Editing a minibinder against a Halarchaeum DUF424 domain-containing protein

Target sequence: MSVRLTERRTDRGLLVAAADTGIVGETYDNGTVSVTVEASFYGDADAETTADELTESLGRASVANLVGDVAVTTAVDAGYVDEATVVDLGGVPHAQYLRM

Starting minibinder, 93 residues: MEFTFEALEKEDAFKVIEALLEDGTKAVLFIFKDLDEGNYFGWVIEFKGNRKSIEPAPERDSPQEIVKDLKEVYPDAQKFFISIEEAAKLMLR

The site on the target had a largely hydrophobic patch at Leu15, Phe41 and Val63, a charged stretch from Arg8 to Arg12, an exposed strand edge around Ser34, and a surface running from Gln96 to Met100. Nothing was measured experimentally; all structures and binding outcomes were computed predictions. Each design was made from the best one so far, called the working design.

K52Y replaced a lysine in the binder's fourth strand that paired its backbone with target Thr32 and Ser34 and lay against Val33. The predicted affinity trailed that of the working design. No reliable bound arrangement emerged; perhaps the bulky ring disturbed the strand pairing.

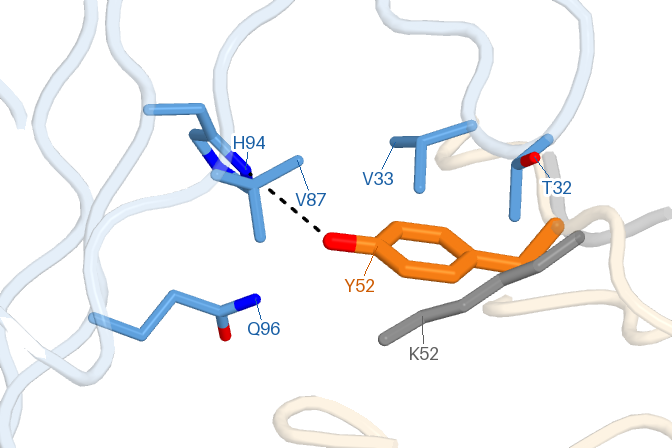
K52Y near target Thr32, Val33 and His94, with the old side chain gray, the new one orange and target residues blue. The close-ups each come from a single predicted structure, whose polar contacts are dashed; the discussion ignores those that don't recur across predictions.

K33R, F41M and M91E came together. Binder Lys33 had hydrogen-bonded to target Asp11, binder Phe41 had rested on target Arg8, Thr10, Leu15 and Phe41, and binder Met91 had met target Gln96 and Leu98. Modelled binding fell below that of the working design. The complex became uncertain. Losing an aromatic ring or putting charge beside a leucine could each have weakened hydrophobic packing.

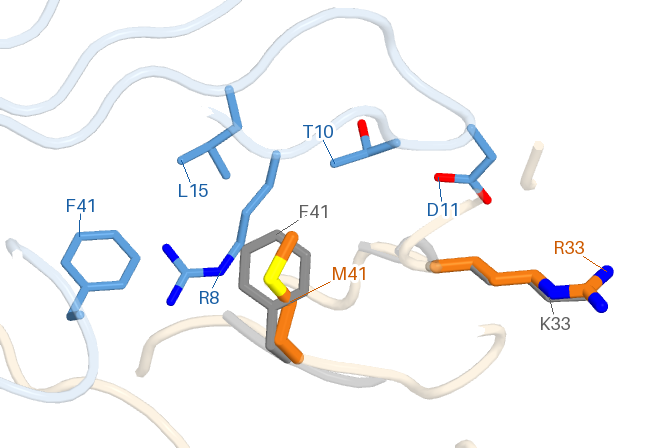
K33R and F41M with target Arg8, Thr10, Asp11, Leu15 and Phe41.

I54K, P56L and I84A altered the binder's fourth strand and third helix. Ile54 had contacted target Ser34 and Val35, Pro56 target Glu38 and Phe41, and Ile84 target Met100. The prediction was a worse binder. It could not be placed reliably, and the three effects could not be separated.

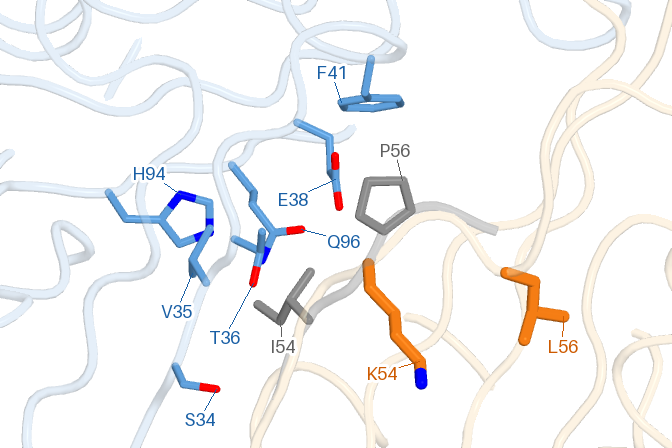
I54K and P56L, laid onto the earlier pose, near target Ser34, Val35, Glu38 and Phe41.

F14L, K15L and A88G changed a binder phenylalanine resting on target Arg12, a lysine salt-bridged to target Asp11, and an alanine grazing target Leu98. The variant was expected to bind about as tightly as the working design and was not kept. Leu14 reached target Arg12, Leu98 and Met100, possibly offsetting the lost salt bridge.

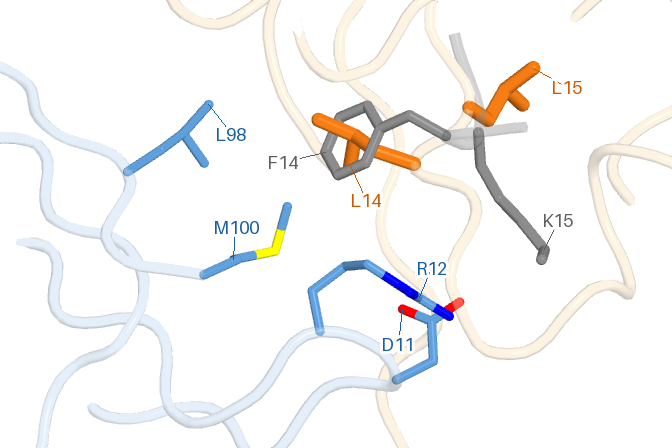
F14L and K15L with target Asp11, Arg12, Leu98 and Met100.

W43F shrank an aromatic residue in the binder's third strand that lay on target Leu15, Phe41 and Val63. Judged against the working design, its predicted hold was firmer, and the edit was kept. Phe43 only brushed target Phe41, Asn65 and Gln96, so the gain may have reflected an easier fit for the smaller ring.

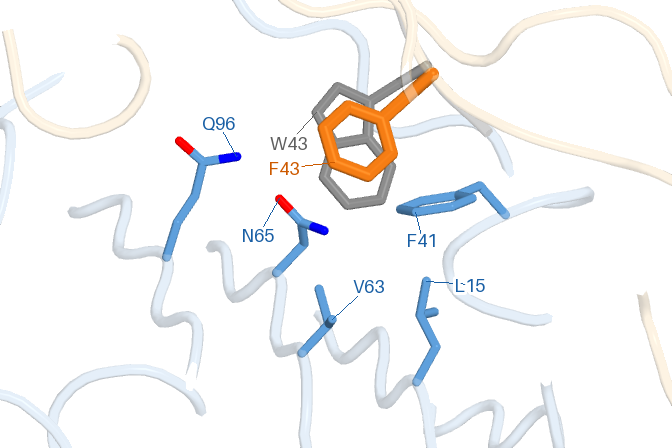
W43F among target Leu15, Phe41, Val63, Asn65 and Gln96.

I45L, N50S and M91F followed. Binder Ile45 and Asn50 had grazed target Gln96 and Thr32 respectively, while Met91 lay against target Gln96 and Leu98. The computed affinity fell far short of the working design's. No dependable complex was found. A rigid ring may have fitted poorly where flexible methionine had been, but that edit was not tested alone.

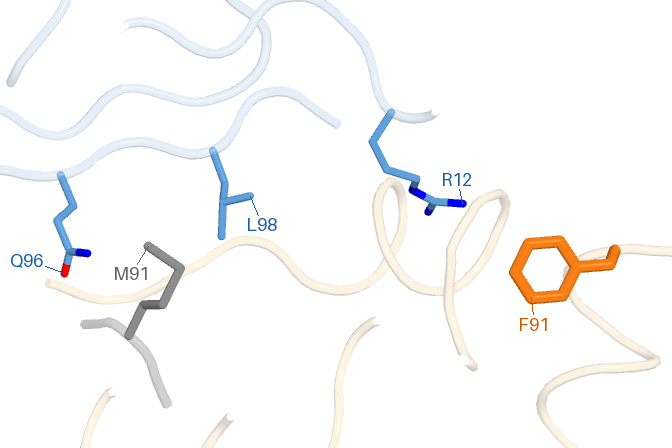
M91F, laid onto the earlier pose, with target Arg12, Gln96 and Leu98.

L90A shortened a leucine in the binder's third helix that had no lasting target contact. Predicted binding trailed that of the working design by a wide margin. The binder's placement became uncertain, possibly because the leucine had braced this helix against the rest of the fold.

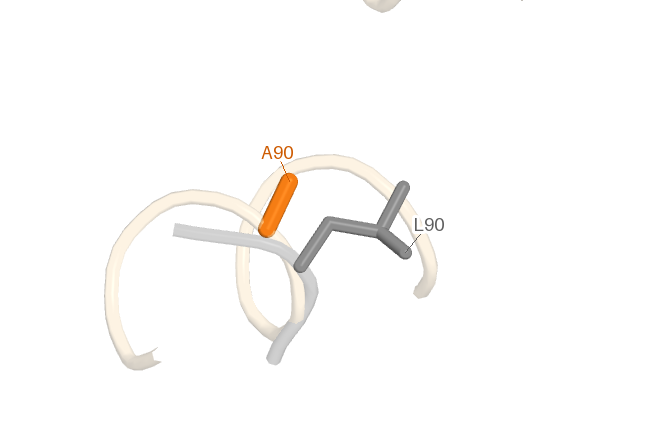
L90A, with no target residue close enough to draw.

I84P replaced the isoleucine in the same helix that touched target Met100. The result was a worse predicted binder. Pro84 made no stable target contact, and, lacking a backbone amide hydrogen, may also have unsettled the helix.

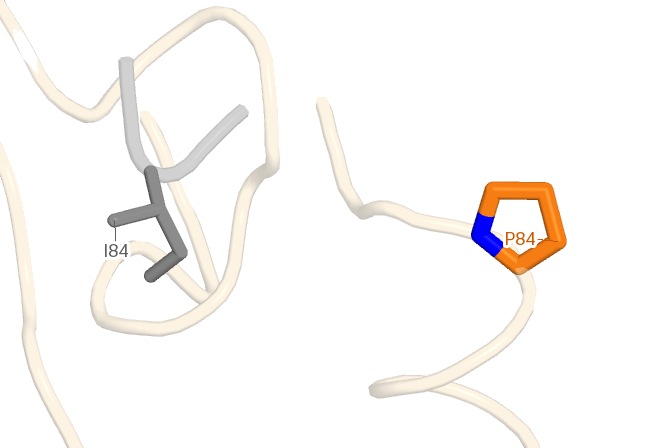
I84P, with the old binder laid onto the new pose and no target residue near enough to draw.

D12E, A13G and E59D changed binder loops. Asp12 and Ala13 had no persistent target contact in the working design, while Glu59 formed a salt bridge with target Arg8. The variant was expected to bind more tightly, and all three edits were carried forward. Glu12 brushed target Asp11, the Gly13 backbone hydrogen-bonded to it, and Asp59 kept the bridge. Binder Asp34 also engaged target Arg8, and binder Ala88 and Met91 gained packing against target Leu98 and Tyr97. Better pairing with the charged stretch plausibly helped, though no single edit could be credited.

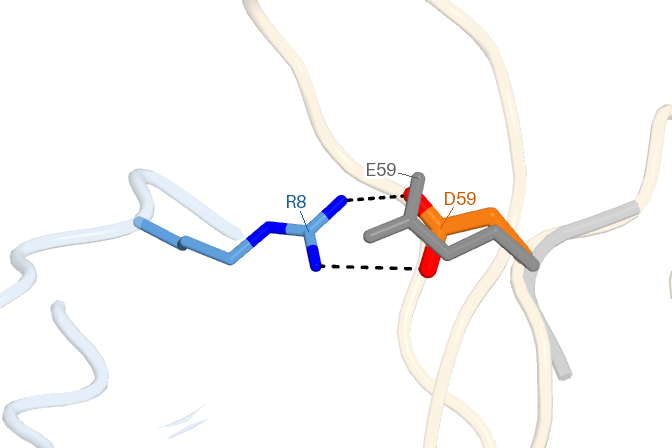
E59D beside target Arg8.

V16L enlarged a valine in the binder's first strand that did not engage the target. Against the working design, its modelled hold was far looser. Leu16 made no lasting contact either, but binder Phe14 lost a hydrogen bond to target Asp11 and binder Met91 left target Tyr97, suggesting a shift within the fold.

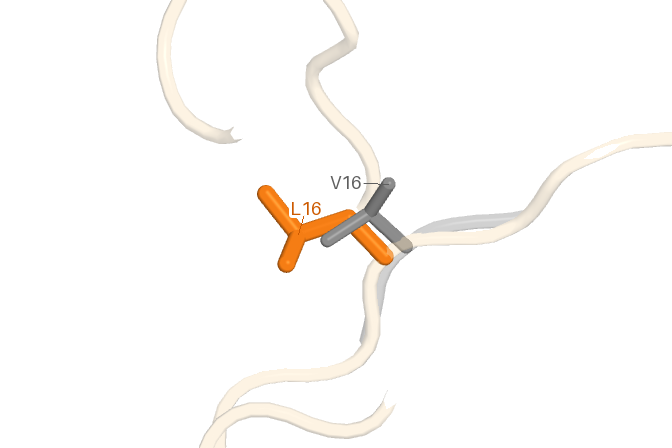
V16L, with no target residue within drawing range.

F14I, P56L and A87Q came next. In the binder, Phe14 had contacted target Asp11 and Arg12, Pro56 had rested on target Glu38 and Phe41, and Ala87 had grazed target Leu98. The predicted affinity lay far below that of the working design. The binder shifted, Ile14 and Gln87 made no stable contacts, and Leu56 retained only target Phe41. Both designs containing P56L had lost ground, but neither isolated it.

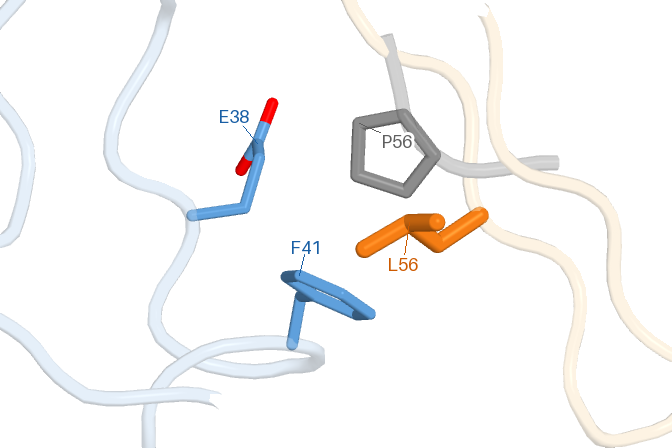
P56L with target Glu38 and Phe41.

K52N, E55S and E85F changed the binder lysine paired with target Thr32 and Ser34, a glutamate hydrogen-bonded to target Thr36 near the like-charged Glu38, and a helix glutamate without lasting contact. Computed binding lagged far behind that of the working design. No trustworthy arrangement emerged. Asparagine, a poor strand former, may have cost more than any relief of charge repulsion returned.

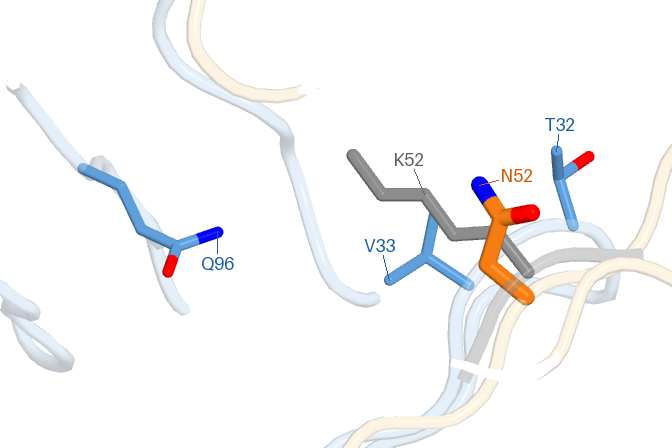
K52N near target Thr32, Val33 and Gln96.

I31L altered a residue in the binder's second strand with no persistent target contact. The prediction was a much worse binder. Leu31 stayed off the target, while binder Gly13 and Phe14 lost their hydrogen bonds to target Asp11. The changed branching may have displaced that binder loop.

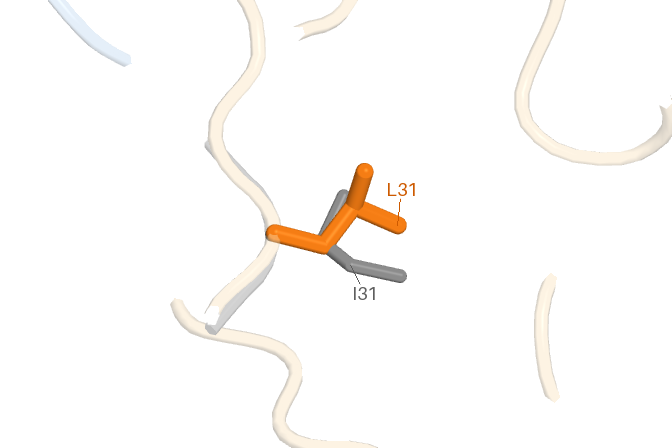
I31L, with no target residue near enough to show.

D59A removed a binder carboxylate that paired with target Arg8. The variant was expected to bind far more weakly than the working design. Ala59 made no lasting contact, and binder Asp34 lost its own bridge to that arginine, suggesting that the two acids held it jointly.

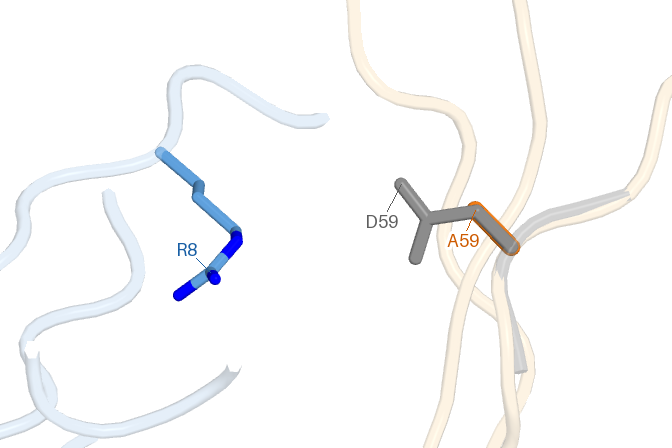
D59A beside target Arg8.

E12M, K33M and G42L were combined. Binder Glu12 had brushed target Asp11, binder Lys33 had hydrogen-bonded to it, and binder Gly42 had grazed target Phe41. Judged against the working design, the predicted hold was much looser. Met33 preserved the lysine's contacts, but Met12 and Leu42 made none, and binder Gly13 and Phe14 let go of target Asp11. A displaced loop or crowding at position 42 could have been responsible.

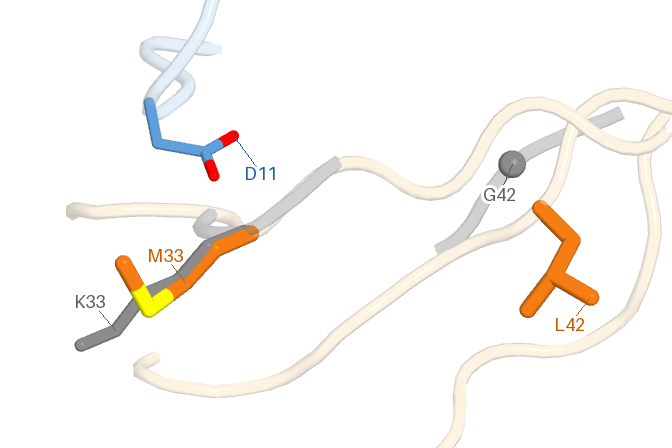
K33M and G42L with target Asp11.

I54V trimmed the binder isoleucine that paired with target Ser34 and lay against Val35. Its predicted affinity exceeded that of the working design, and the edit was kept. Val54 retained both contacts and added a backbone hydrogen bond with target Thr36 and packing against target Gln96, although binder Gly13 lost its bond to target Asp11. The smaller, still beta-branched side chain probably let the strands sit closer.

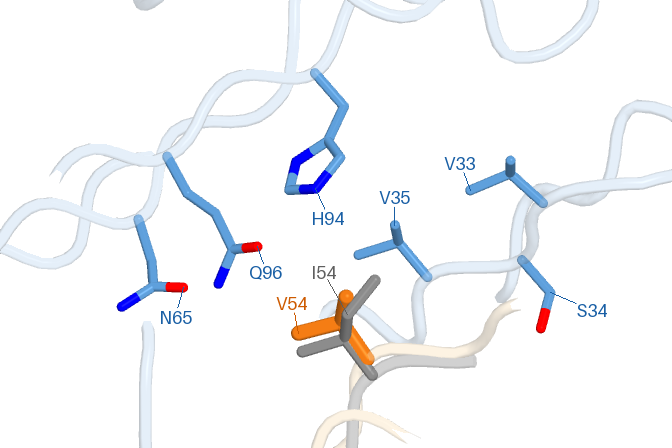
I54V among target Val33, Ser34, Val35 and Gln96.

V73K put a charge in the binder's second helix, at a valine with no stable target contact. Modelled binding trailed that of the working design. Lys73 did not engage the target, and binder Val54 and Ile84 lost packing against target Gln96 and Leu98 while other contacts appeared. These mixed changes did not clearly explain the result.

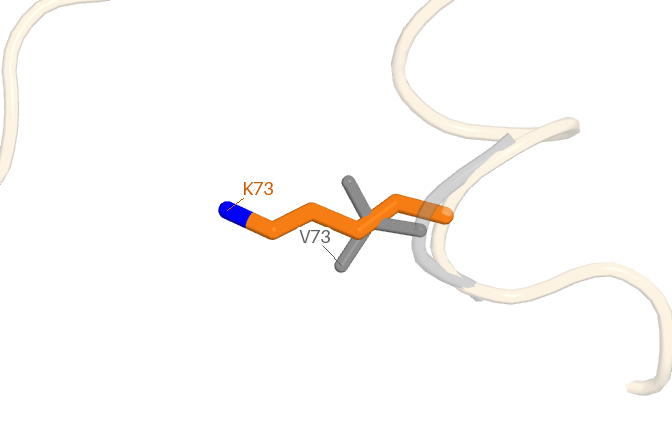
V73K, with no target residue close enough to draw.

F43W restored tryptophan where binder Phe43 now rested on target Phe41, Val63 and Asn65. The prediction was a far worse binder. Trp43 touched target Leu15, Phe41 and Val63 and hydrogen-bonded to target Gln96, but binder Val54 lost its packing on that glutamine. The larger ring may have crowded the neighbouring strand, consistent with the earlier W43F result.

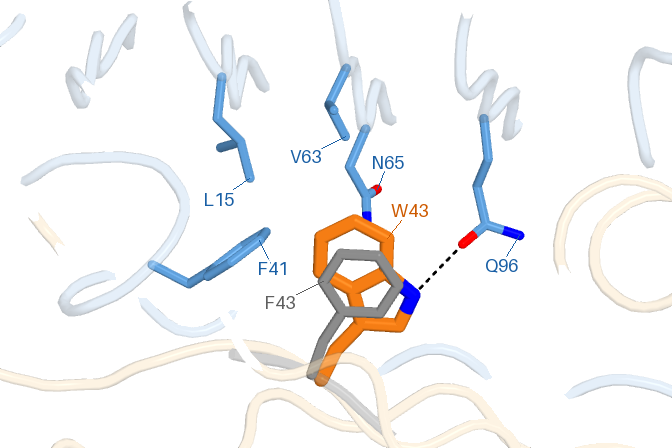
F43W among target Leu15, Phe41, Val63, Asn65 and Gln96.

E11P replaced a binder loop glutamate without lasting target contact. The variant was expected to bind much more weakly than the working design. Pro11 also stayed off the target; binder Val54 left target Gln96, while binder Lys52 gained target Val33. The contacts explained little, though proline may have strained the loop.

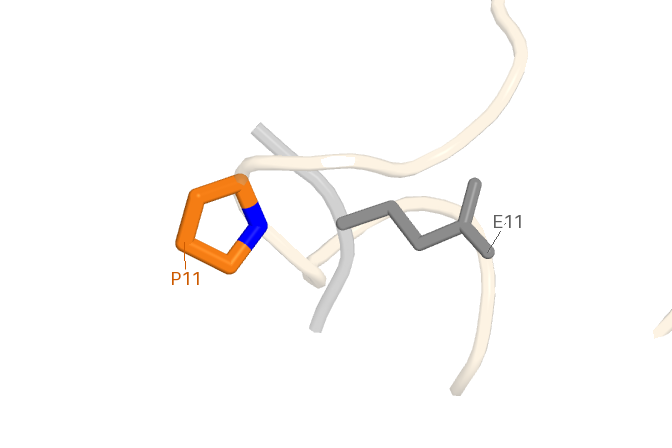
E11P, with no target residue within drawing range.

The best design overall carried D12E, A13G, W43F, I54V and E59D. It was predicted to bind far better than the start, with a confidently modelled interface.

Final sequence: MEFTFEALEKEEGFKVIEALLEDGTKAVLFIFKDLDEGNYFGFVIEFKGNRKSVEPAPDRDSPQEIVKDLKEVYPDAQKFFISIEEAAKLMLR

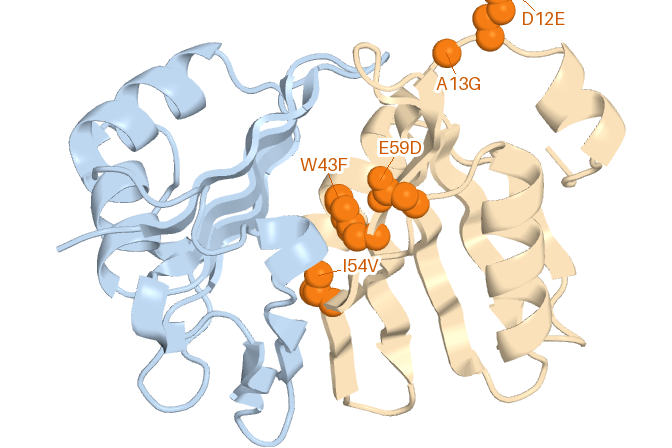
The whole final complex, with the target pale blue, the binder pale orange and side chains that differ from the start as orange spheres.

The predictions favored a binder that paired backbones with the target in two places: binder Lys52 and Val54 along target Thr32, Ser34 and Thr36, and binder Lys33 and Leu35 along target Asp11 and Arg9. Between them, binder Phe32, Phe41 and Phe43 covered the hydrophobic patch. Modest size was preferred, with phenylalanine over tryptophan at binder position 43 and valine over isoleucine at 54. An acid at binder position 59 was strongly favored for target Arg8, joined by binder Asp34, while binder Asp36 and Arg51 matched target Arg9 and Asp29. Nonpolar Ile84, Ala88 and Met91 on the binder's third helix covered the surface around target Leu98.

The predictions argued against tyrosine at binder position 52 and proline at 11 or 84. They also favored keeping binder Val16, Ile31, Val73 and Leu90, which made no lasting target contact but probably held the binding surface in shape.